Substitutions in a nanobody modelled against a DUF302 domain protein

The starting design was a 119-residue nanobody (VHH), modelled with its three CDR loops against a DUF302 domain-containing protein from a Tissierellia bacterium. All structures and binding effects described here were computed, and none was tested experimentally.

Target sequence: MNIIYEKTTDKSVAQAIESVKAELKKREFGVLFELDMKAKLQEHDLELNGHAVIMDVCNPKQAQKVLNESLSVGYFLPCKIAVFSRDGKTTIGTLLPSELMEQMPGLDLKETAEAVEQVLRESVDAAANS

Starting nanobody: QVQLVESGGGLVQPGGSLRLSCAASGFTISAFDMYWVRQAPGKGPEWLSHMEAFGGSTKYTDSVKGRFTISRDNAKNTLYLQMNSLKPDDTAVYYCVALSNWEDEEYYWGQGTQVTVSS

Here is the predicted structure of the unmutated complex.
Amino acid sequence: MNIIYEKTTDKSVAQAIESVKAELKKREFGVLFELDMKAKLQEHDLELNGHAVIMDVCNPKQAQKVLNESLSVGYFLPCKIAVFSRDGKTTIGTLLPSELMEQMPGLDLKETAEAVEQVLRESVDAAANS
Amino acid sequence: QVQLVESGGGLVQPGGSLRLSCAASGFTISAFDMYWVRQAPGKGPEWLSHMEAFGGSTKYTDSVKGRFTISRDNAKNTLYLQMNSLKPDDTAVYYCVALSNWEDEEYYWGQGTQVTVSS
Repeated sequence: MNIIYEKTTDKSVAQAIESVKAELKKREFGVLFELDMKAKLQEHDLELNGHAVIMDVCNPKQAQKVLNESLSVGYFLPCKIAVFSRDGKTTIGTLLPSELMEQMPGLDLKETAEAVEQVLRESVDAAANS
Repeated sequence: QVQLVESGGGLVQPGGSLRLSCAASGFTISAFDMYWVRQAPGKGPEWLSHMEAFGGSTKYTDSVKGRFTISRDNAKNTLYLQMNSLKPDDTAVYYCVALSNWEDEEYYWGQGTQVTVSS
């Protein structure tokens, strides 16, 4: 069972990030935080072979709903979409929340996790192909 | 650009049925709170039905509960209102409305479709 959903694209990292943001906006998700891991490591005199940009993505109303049910959902939130590049290959991907939540006892959020997961899959697909 | 286009209105006899469609573009309909609203001539808007984003609950005003059903086809990005047991009092322009919760609670309205219930 694979908890990772990813697609390769001919886009640059910058183009892929722009596409991800646009597709998320269509689905009422936004980017709360963007981490450029290559730049961050360089601040510490460390080099990353390739590029990795990690975006925290959120639908605030859904976040309110699930956190009001259980604050422990905060161990999973916010969801992430990442753009990786190495050796000329750009990849857009995410973790699938429904599979993760099935392995965590005491969480009864299957319907919400599946709905969010559909958004993540659709956003990755559309961003890679647009 | 966010667009909502209603269709399926027309003239129908009392007791009849009609299904309204609302085709959405520029956004994914399942991610928004969606409403059907009607406005009869000389009256204020009446908010009939609500379908919550992300597979949440549906709600109806008392005047249509049991007669009208809101539904959604995600593959077609389309909202529906099935209207049964229509009455002359149901005559109005029917609007599809989407609520965005990201920015300051913006409502997006379609152009409306006319429903006339008459003998």

Residues are numbered sequentially along each chain, not by an antibody scheme. The nanobody sat where a target helix ends at Lys26 and Arg27 and runs into a loop at Glu28 and Phe29. In CDR1, Thr28 made a main-chain hydrogen bond with target Lys26, Ala31 lay against target Arg27 and Glu28, Phe32 touched that same glutamate, and Asp33 formed a salt bridge with target Lys61. In CDR2, Phe54 rested among the target's Phe29, Asn59, Gln62, Ala115 and Val119. In CDR3, Ser100, Asn101 and Trp102 all hydrogen-bonded to target Glu28, and the tryptophan also covered the target's Phe29, Gly30 and Pro60.

Each variant was made from, and compared with, the best design so far, called the template. All substitutions were in the nanobody.

1. The S100K mutant was predicted to bind the target less avidly than the template. Ser100 in CDR3 had hydrogen-bonded to target Glu28, whereas the lysine variant could not be placed reliably. A lysine might seem a natural partner for a glutamate, but it is much longer than serine and may have lacked room.

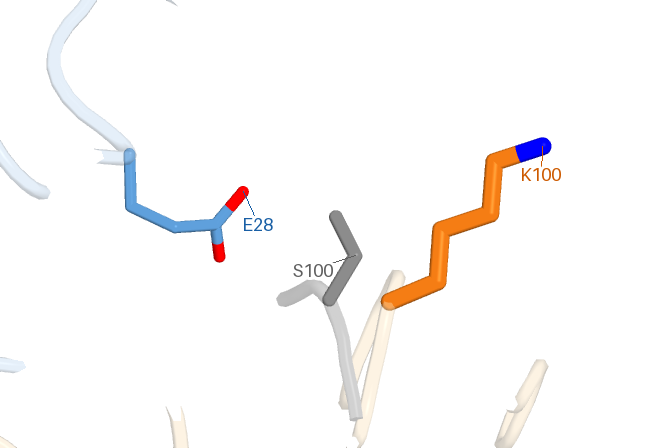
S100K near target Glu28, with the variant laid onto the earlier design's pose and the old side chain in gray, the new one in orange and the target in blue. Only one of the repeated predictions is pictured each time, with dashes for its possible hydrogen bonds; the discussion ignores those that don't recur across predictions.

2. T28A with A31L, both in CDR1, was an affinity-reducing change in the models. Thr28 had bonded to the main chain of target Lys26, and Ala31 had touched target Arg27 and Glu28; no dependable pose emerged for the variant. Alanine can make the same main-chain bond, so lost side-chain bulk at 28 or a poorly fitting leucine at 31 seemed likelier causes, though the two could not be separated.

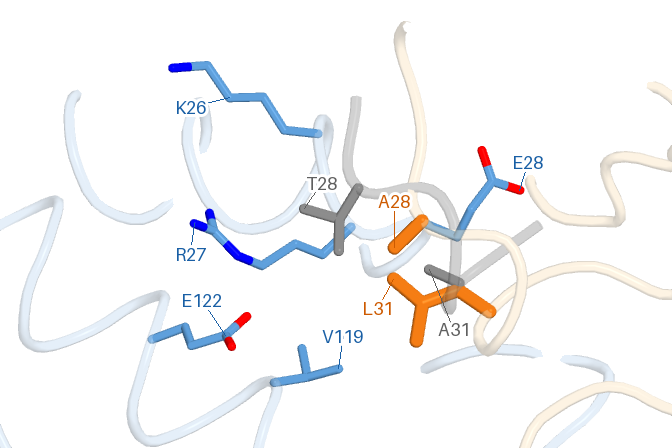
T28A and A31L with target Lys26, Arg27, Glu28, Val119 and Glu122.

3. When A31S was set against the template, its predicted binding was essentially indistinguishable. Serine kept the alanine's contacts with target Arg27 and Glu28 and added a hydrogen bond to the Arg27 backbone. That bond may only have repaid the cost of taking the hydroxyl out of water. The template stayed as it was.

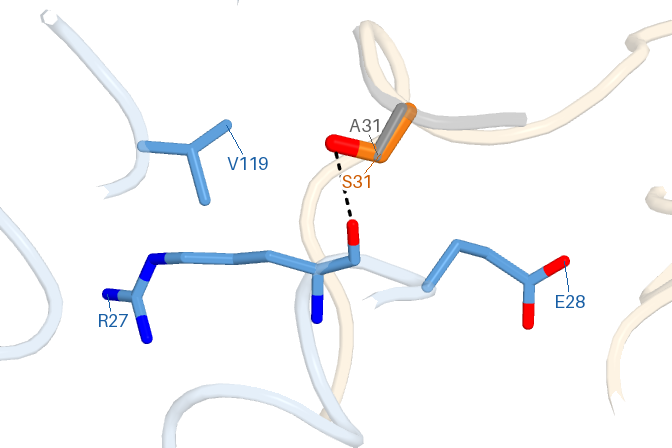
A31S beside target Arg27, Glu28 and Val119.

4. D33K gave what was expected to be a looser binder than the template. Asp33 in CDR1 had paired with target Lys61, and with lysine in its place the binding mode was uncertain. The charge reversal plausibly turned an attraction into a repulsion.

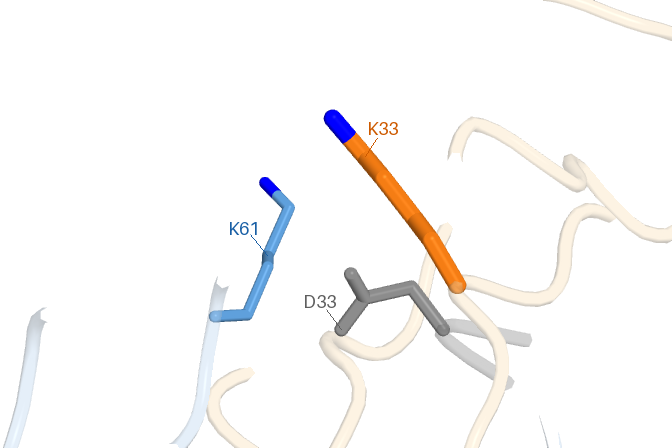
D33K and target Lys61.

5. The CDR3 double variant N101F, D104G was computed to preserve affinity. Phe101 retained the asparagine's main-chain hydrogen bond to target Glu28 and also leaned on target Lys61, while the nanobody's Ala31 lost touch with Glu28. Neither aspartate nor glycine at 104 engaged the target consistently. Position 101 seemed tolerant because its bond came from the backbone. Neither substitution was kept.

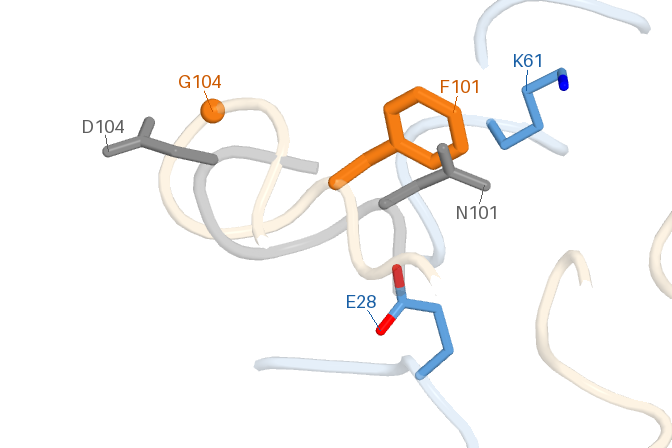
N101F and D104G with target Glu28 and Lys61.

6. F54M with N101I was likely on par with the template, according to the prediction. Phe54 had occupied the patch around target Phe29 and Val119, and Asn101 had bonded to target Glu28. Methionine is a reasonable hydrophobic stand-in for phenylalanine, but the variant's pose was too uncertain to show whether either contact survived. The template was retained.

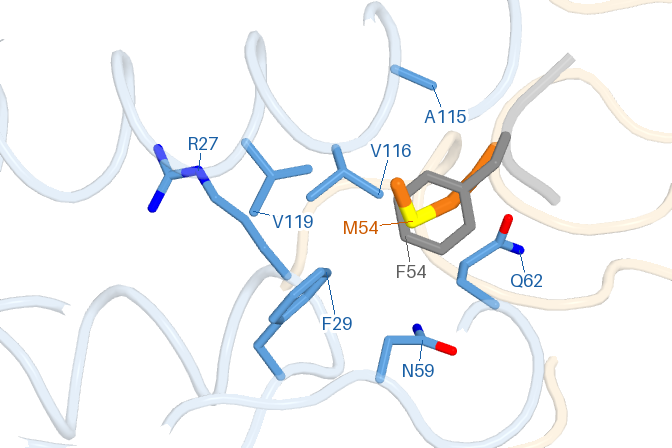
F54M among target Arg27, Phe29, Asn59, Gln62, Ala115 and Val119.

7. The A31Y mutant was expected to bind more avidly than the template. Alanine had reached only target Arg27 and Glu28. Tyrosine stayed against Arg27 and extended to another target helix, packing on Val119 and hydrogen-bonding to Glu122, while the nanobody's Trp102 picked up target Leu32. A ring tipped with a hydroxyl apparently suited a nonpolar surface with a carboxylate beyond it, which serine was too short to reach. This variant became the template.

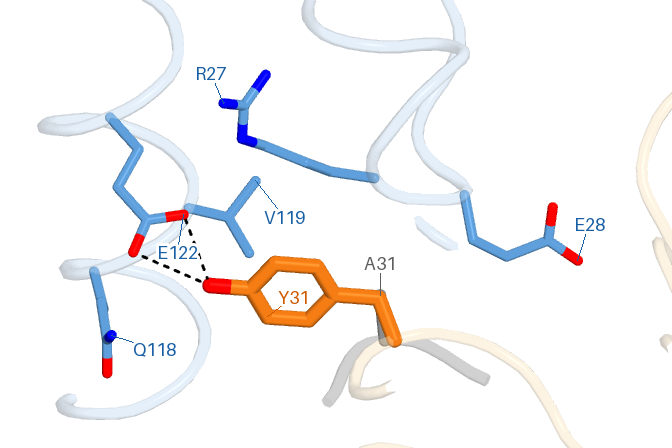
A31Y with target Arg27, Glu28, Gln118, Val119 and Glu122.

8. F32N with S100G was modelled as a strongly affinity-reducing change. In the template, Phe32 lay across target Lys26, Arg27 and Glu28, and Ser100 bonded to that glutamate. The variant found no convincing position on the target. Removing both an aromatic surface and a hydroxyl probably undermined the grip around Glu28, although the share of each was unknown.

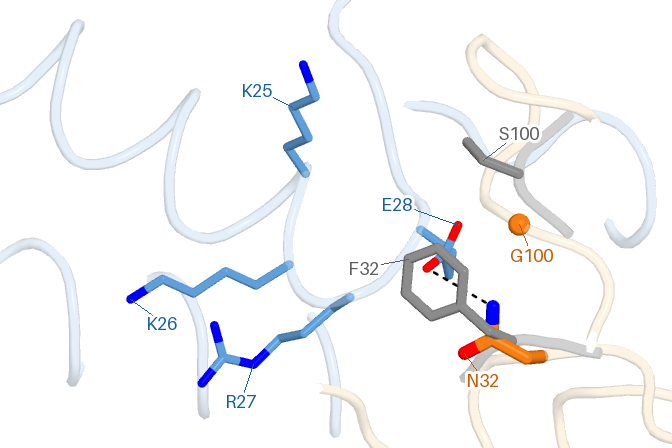
F32N and S100G with target Lys25, Lys26, Arg27 and Glu28.

9. D33Y with F54R was predicted to be far inferior to the template. It removed the carboxylate that had paired with target Lys61 and put a positive charge where Phe54 had met target Phe29, Ala115 and Val119. The complex could not be modelled with confidence. Either the lost salt bridge or an arginine on a largely nonpolar patch could have been responsible.

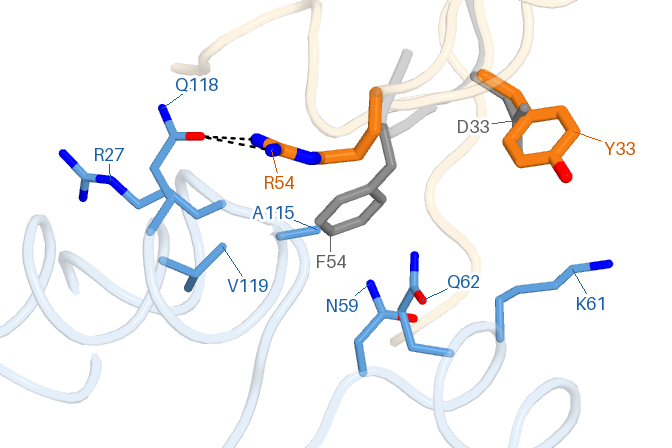
D33Y and F54R with target Arg27, Asn59, Lys61, Gln62, Ala115 and Val119.

10. Y31W produced a much looser binder in the calculations. Tyr31 had packed on target Arg27 and Val119 and bonded to Glu122, but the tryptophan variant had no trustworthy pose. The indole is wider and lacks the terminal hydroxyl, suggesting that the site rewarded tyrosine's shape and polar tip more than aromatic bulk.

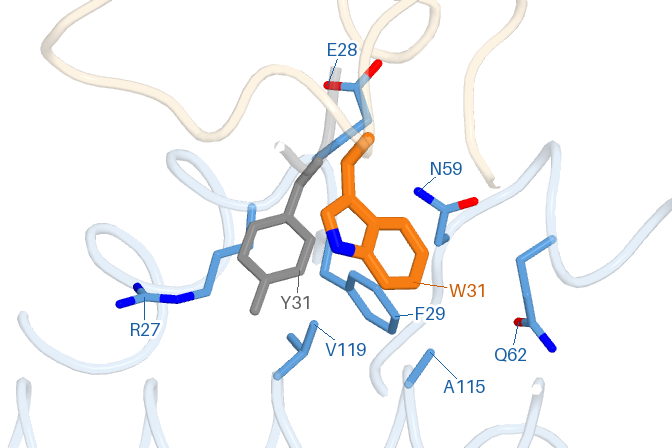
Y31W with target Arg27, Glu28, Phe29, Gln62 and Val119.

11. F32W was computed to lower affinity sharply. Phe32 had fitted against target Lys26, Arg27 and Glu28, and with tryptophan there the nanobody's placement became uncertain. The larger ring may have been hard to accommodate in this template, but there were no reliable contacts to confirm that.

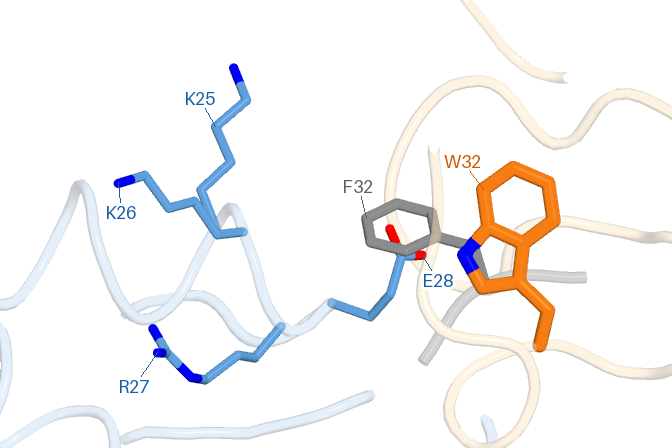
F32W against target Lys25, Lys26, Arg27 and Glu28.

12. F32Y was likely a poorer binder than the template in the models. Tyrosine hydrogen-bonded to the backbone of target Lys25 and still touched Glu28, but gave up the phenylalanine's packing on Lys26 and Arg27. The nanobody's Trp102 gained a main-chain bond to target Glu28. The new bonds apparently did not make up for the lost packing.

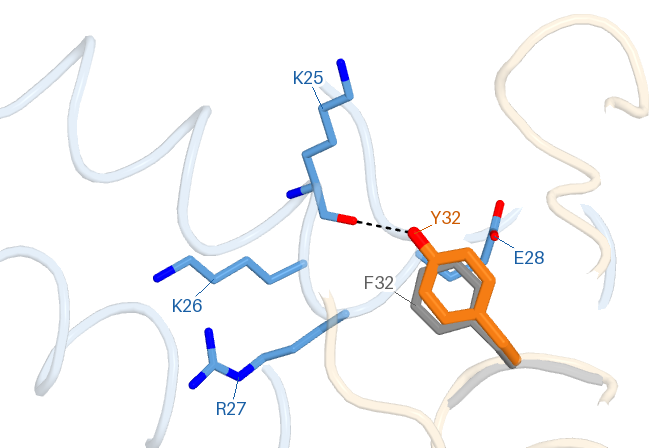
F32Y against target Lys25, Lys26, Arg27 and Glu28.

13. The Y31A, N101Q mutant was expected to bind less avidly than the template. Ala31 kept target Arg27 but lost Val119 and Glu122, and the nanobody's Trp102 slipped off target Leu32. Gln101 preserved the main-chain bond to target Glu28 and touched Lys61. This largely reversed the contact gains of variant 7, pointing to the missing tyrosine, though the glutamine was not tested alone.

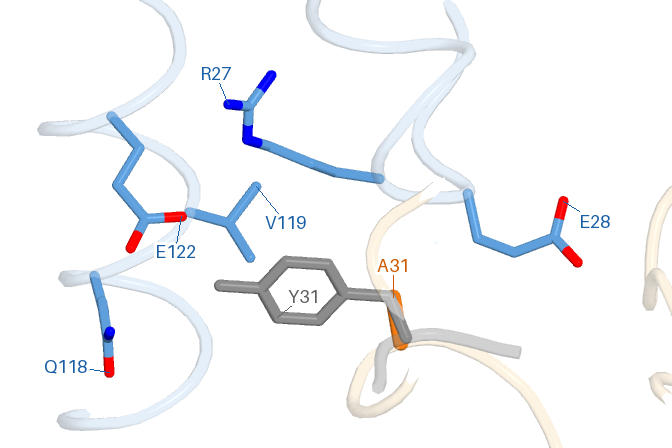
Y31A with target Arg27, Glu28, Gln118, Val119 and Glu122.

14. T28I was a predicted affinity-enhancing change. Isoleucine kept the threonine's main-chain bond to target Lys26 and added packing on Arg27, presumably because a larger nonpolar side chain could lie along the arginine's aliphatic stem. Elsewhere, the nanobody's Phe54 left target Ala115. Its Trp102 traded packing on target Glu28 and a bond to that residue's backbone for a bond from its own main chain. Ile28 was carried forward.

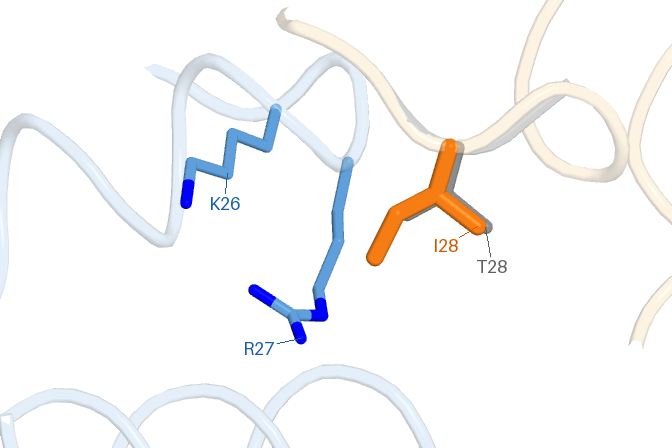
T28I beside target Lys26 and Arg27.

15. F32W, now set against the Ile28 template, was about equal to it in predicted binding. Phe32 had touched target Lys26 and Glu28; tryptophan stayed on Glu28 and hydrogen-bonded to the Lys26 backbone. The nanobody's Trp102 gained packing on target Phe29 but lost its main-chain bond to Glu28. Only T28I distinguished this design from variant 11, so tolerance of tryptophan seemed to depend on the rest of CDR1. The substitution was not adopted.

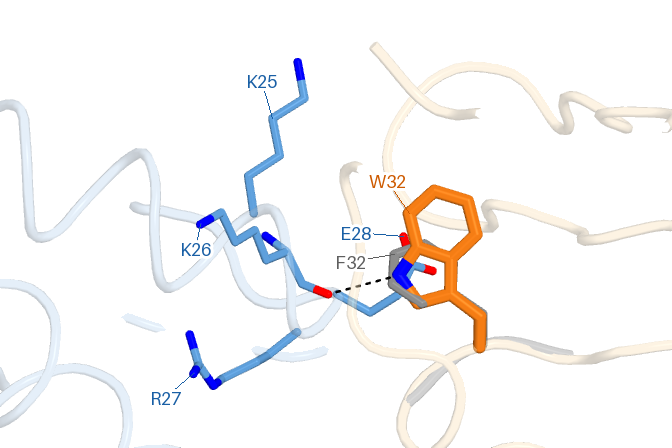
F32W with target Lys25, Lys26, Arg27 and Glu28.

16. N101R with E103D gave a binder modelled as tighter than the template. Glu103 had made no persistent contact, whereas the shorter Asp103 formed a salt bridge with target Lys25. Arg101 kept the asparagine's main-chain bond to target Glu28 and its packing on Lys61, despite bringing like charges together. The nanobody's Phe32 regained target Arg27, its Phe54 exchanged target Phe29 for Ala115, and its Trp102 returned to bonding the Glu28 backbone. The salt bridge offered the simplest explanation, but neither substitution was isolated. Both entered the template.

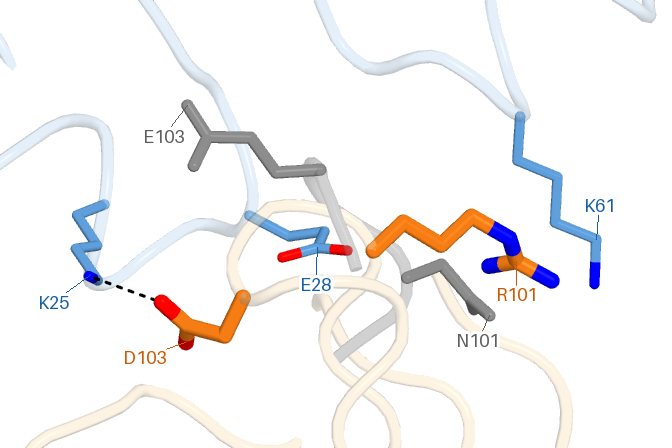
N101R and E103D with target Lys25, Glu28 and Lys61.

17. F32W with F54Y was computed to enhance affinity. Phe32 had packed on target Lys26, Arg27 and Glu28; Trp32 instead packed on Lys25 and Glu28 and hydrogen-bonded to the backbones of Lys25 and Lys26. Tyr54 kept target Gln62 and Val119, released Asn59 and Ala115, and bonded to the Arg27 backbone. The nanobody's Ile28 also gained packing on target Lys26. Both rings plausibly helped satisfy the exposed carbonyls at the end of the target helix. F32W alone had been neutral, but on a different template, so the gain belonged to the pair, and both were kept.

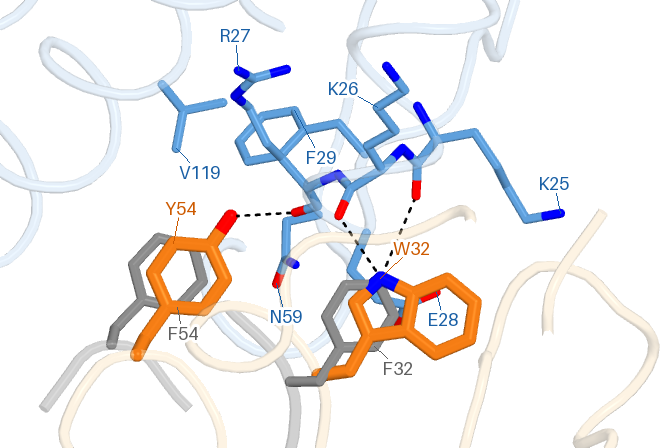
F32W and F54Y with target Lys25, Lys26, Arg27, Glu28, Phe29 and Val119.

The best design overall was variant 17, carrying T28I, A31Y, F32W, F54Y, N101R and E103D. Its interface was modelled confidently, and it was predicted to bind far better than the starting nanobody.

Final nanobody: QVQLVESGGGLVQPGGSLRLSCAASGFIISYWDMYWVRQAPGKGPEWLSHMEAYGGSTKYTDSVKGRFTISRDNAKNTLYLQMNSLKPDDTAVYYCVALSRWDDEEYYWGQGTQVTVSS

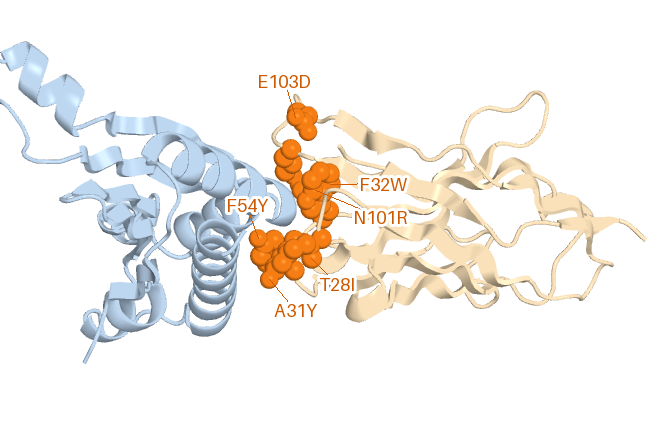
The whole final complex, with the target in pale blue, the nanobody in pale orange and the side chains that differ from the start as orange spheres.

The predictions favored a binder that wrapped the target from Lys25 to Glu28, combining packing with hydrogen bonds to its backbone. In CDR1 that meant nonpolar isoleucine at 28, tyrosine at 31 to reach target Val119 and Glu122, and an aromatic at 32. Tryptophan at 32 was favored only in the final setting, alongside tyrosine at 54 in CDR2. In CDR3, small polar Ser100 held target Glu28, Trp102 covered a broad surface running to target Leu32, Cys58 and Pro60, and Asp103 paired with target Lys25. Position 101 bonded through its main chain and appeared to accept varied side chains.

The models disfavored lysine at 33 or 100, tryptophan at 31 and tyrosine at 32, although the Asp33 salt bridge was not among the final contacts. They also strongly disfavored F32N with S100G and D33Y with F54R. An added hydrogen bond did not ensure a predicted gain, and a substitution's effect could change with the template that received it.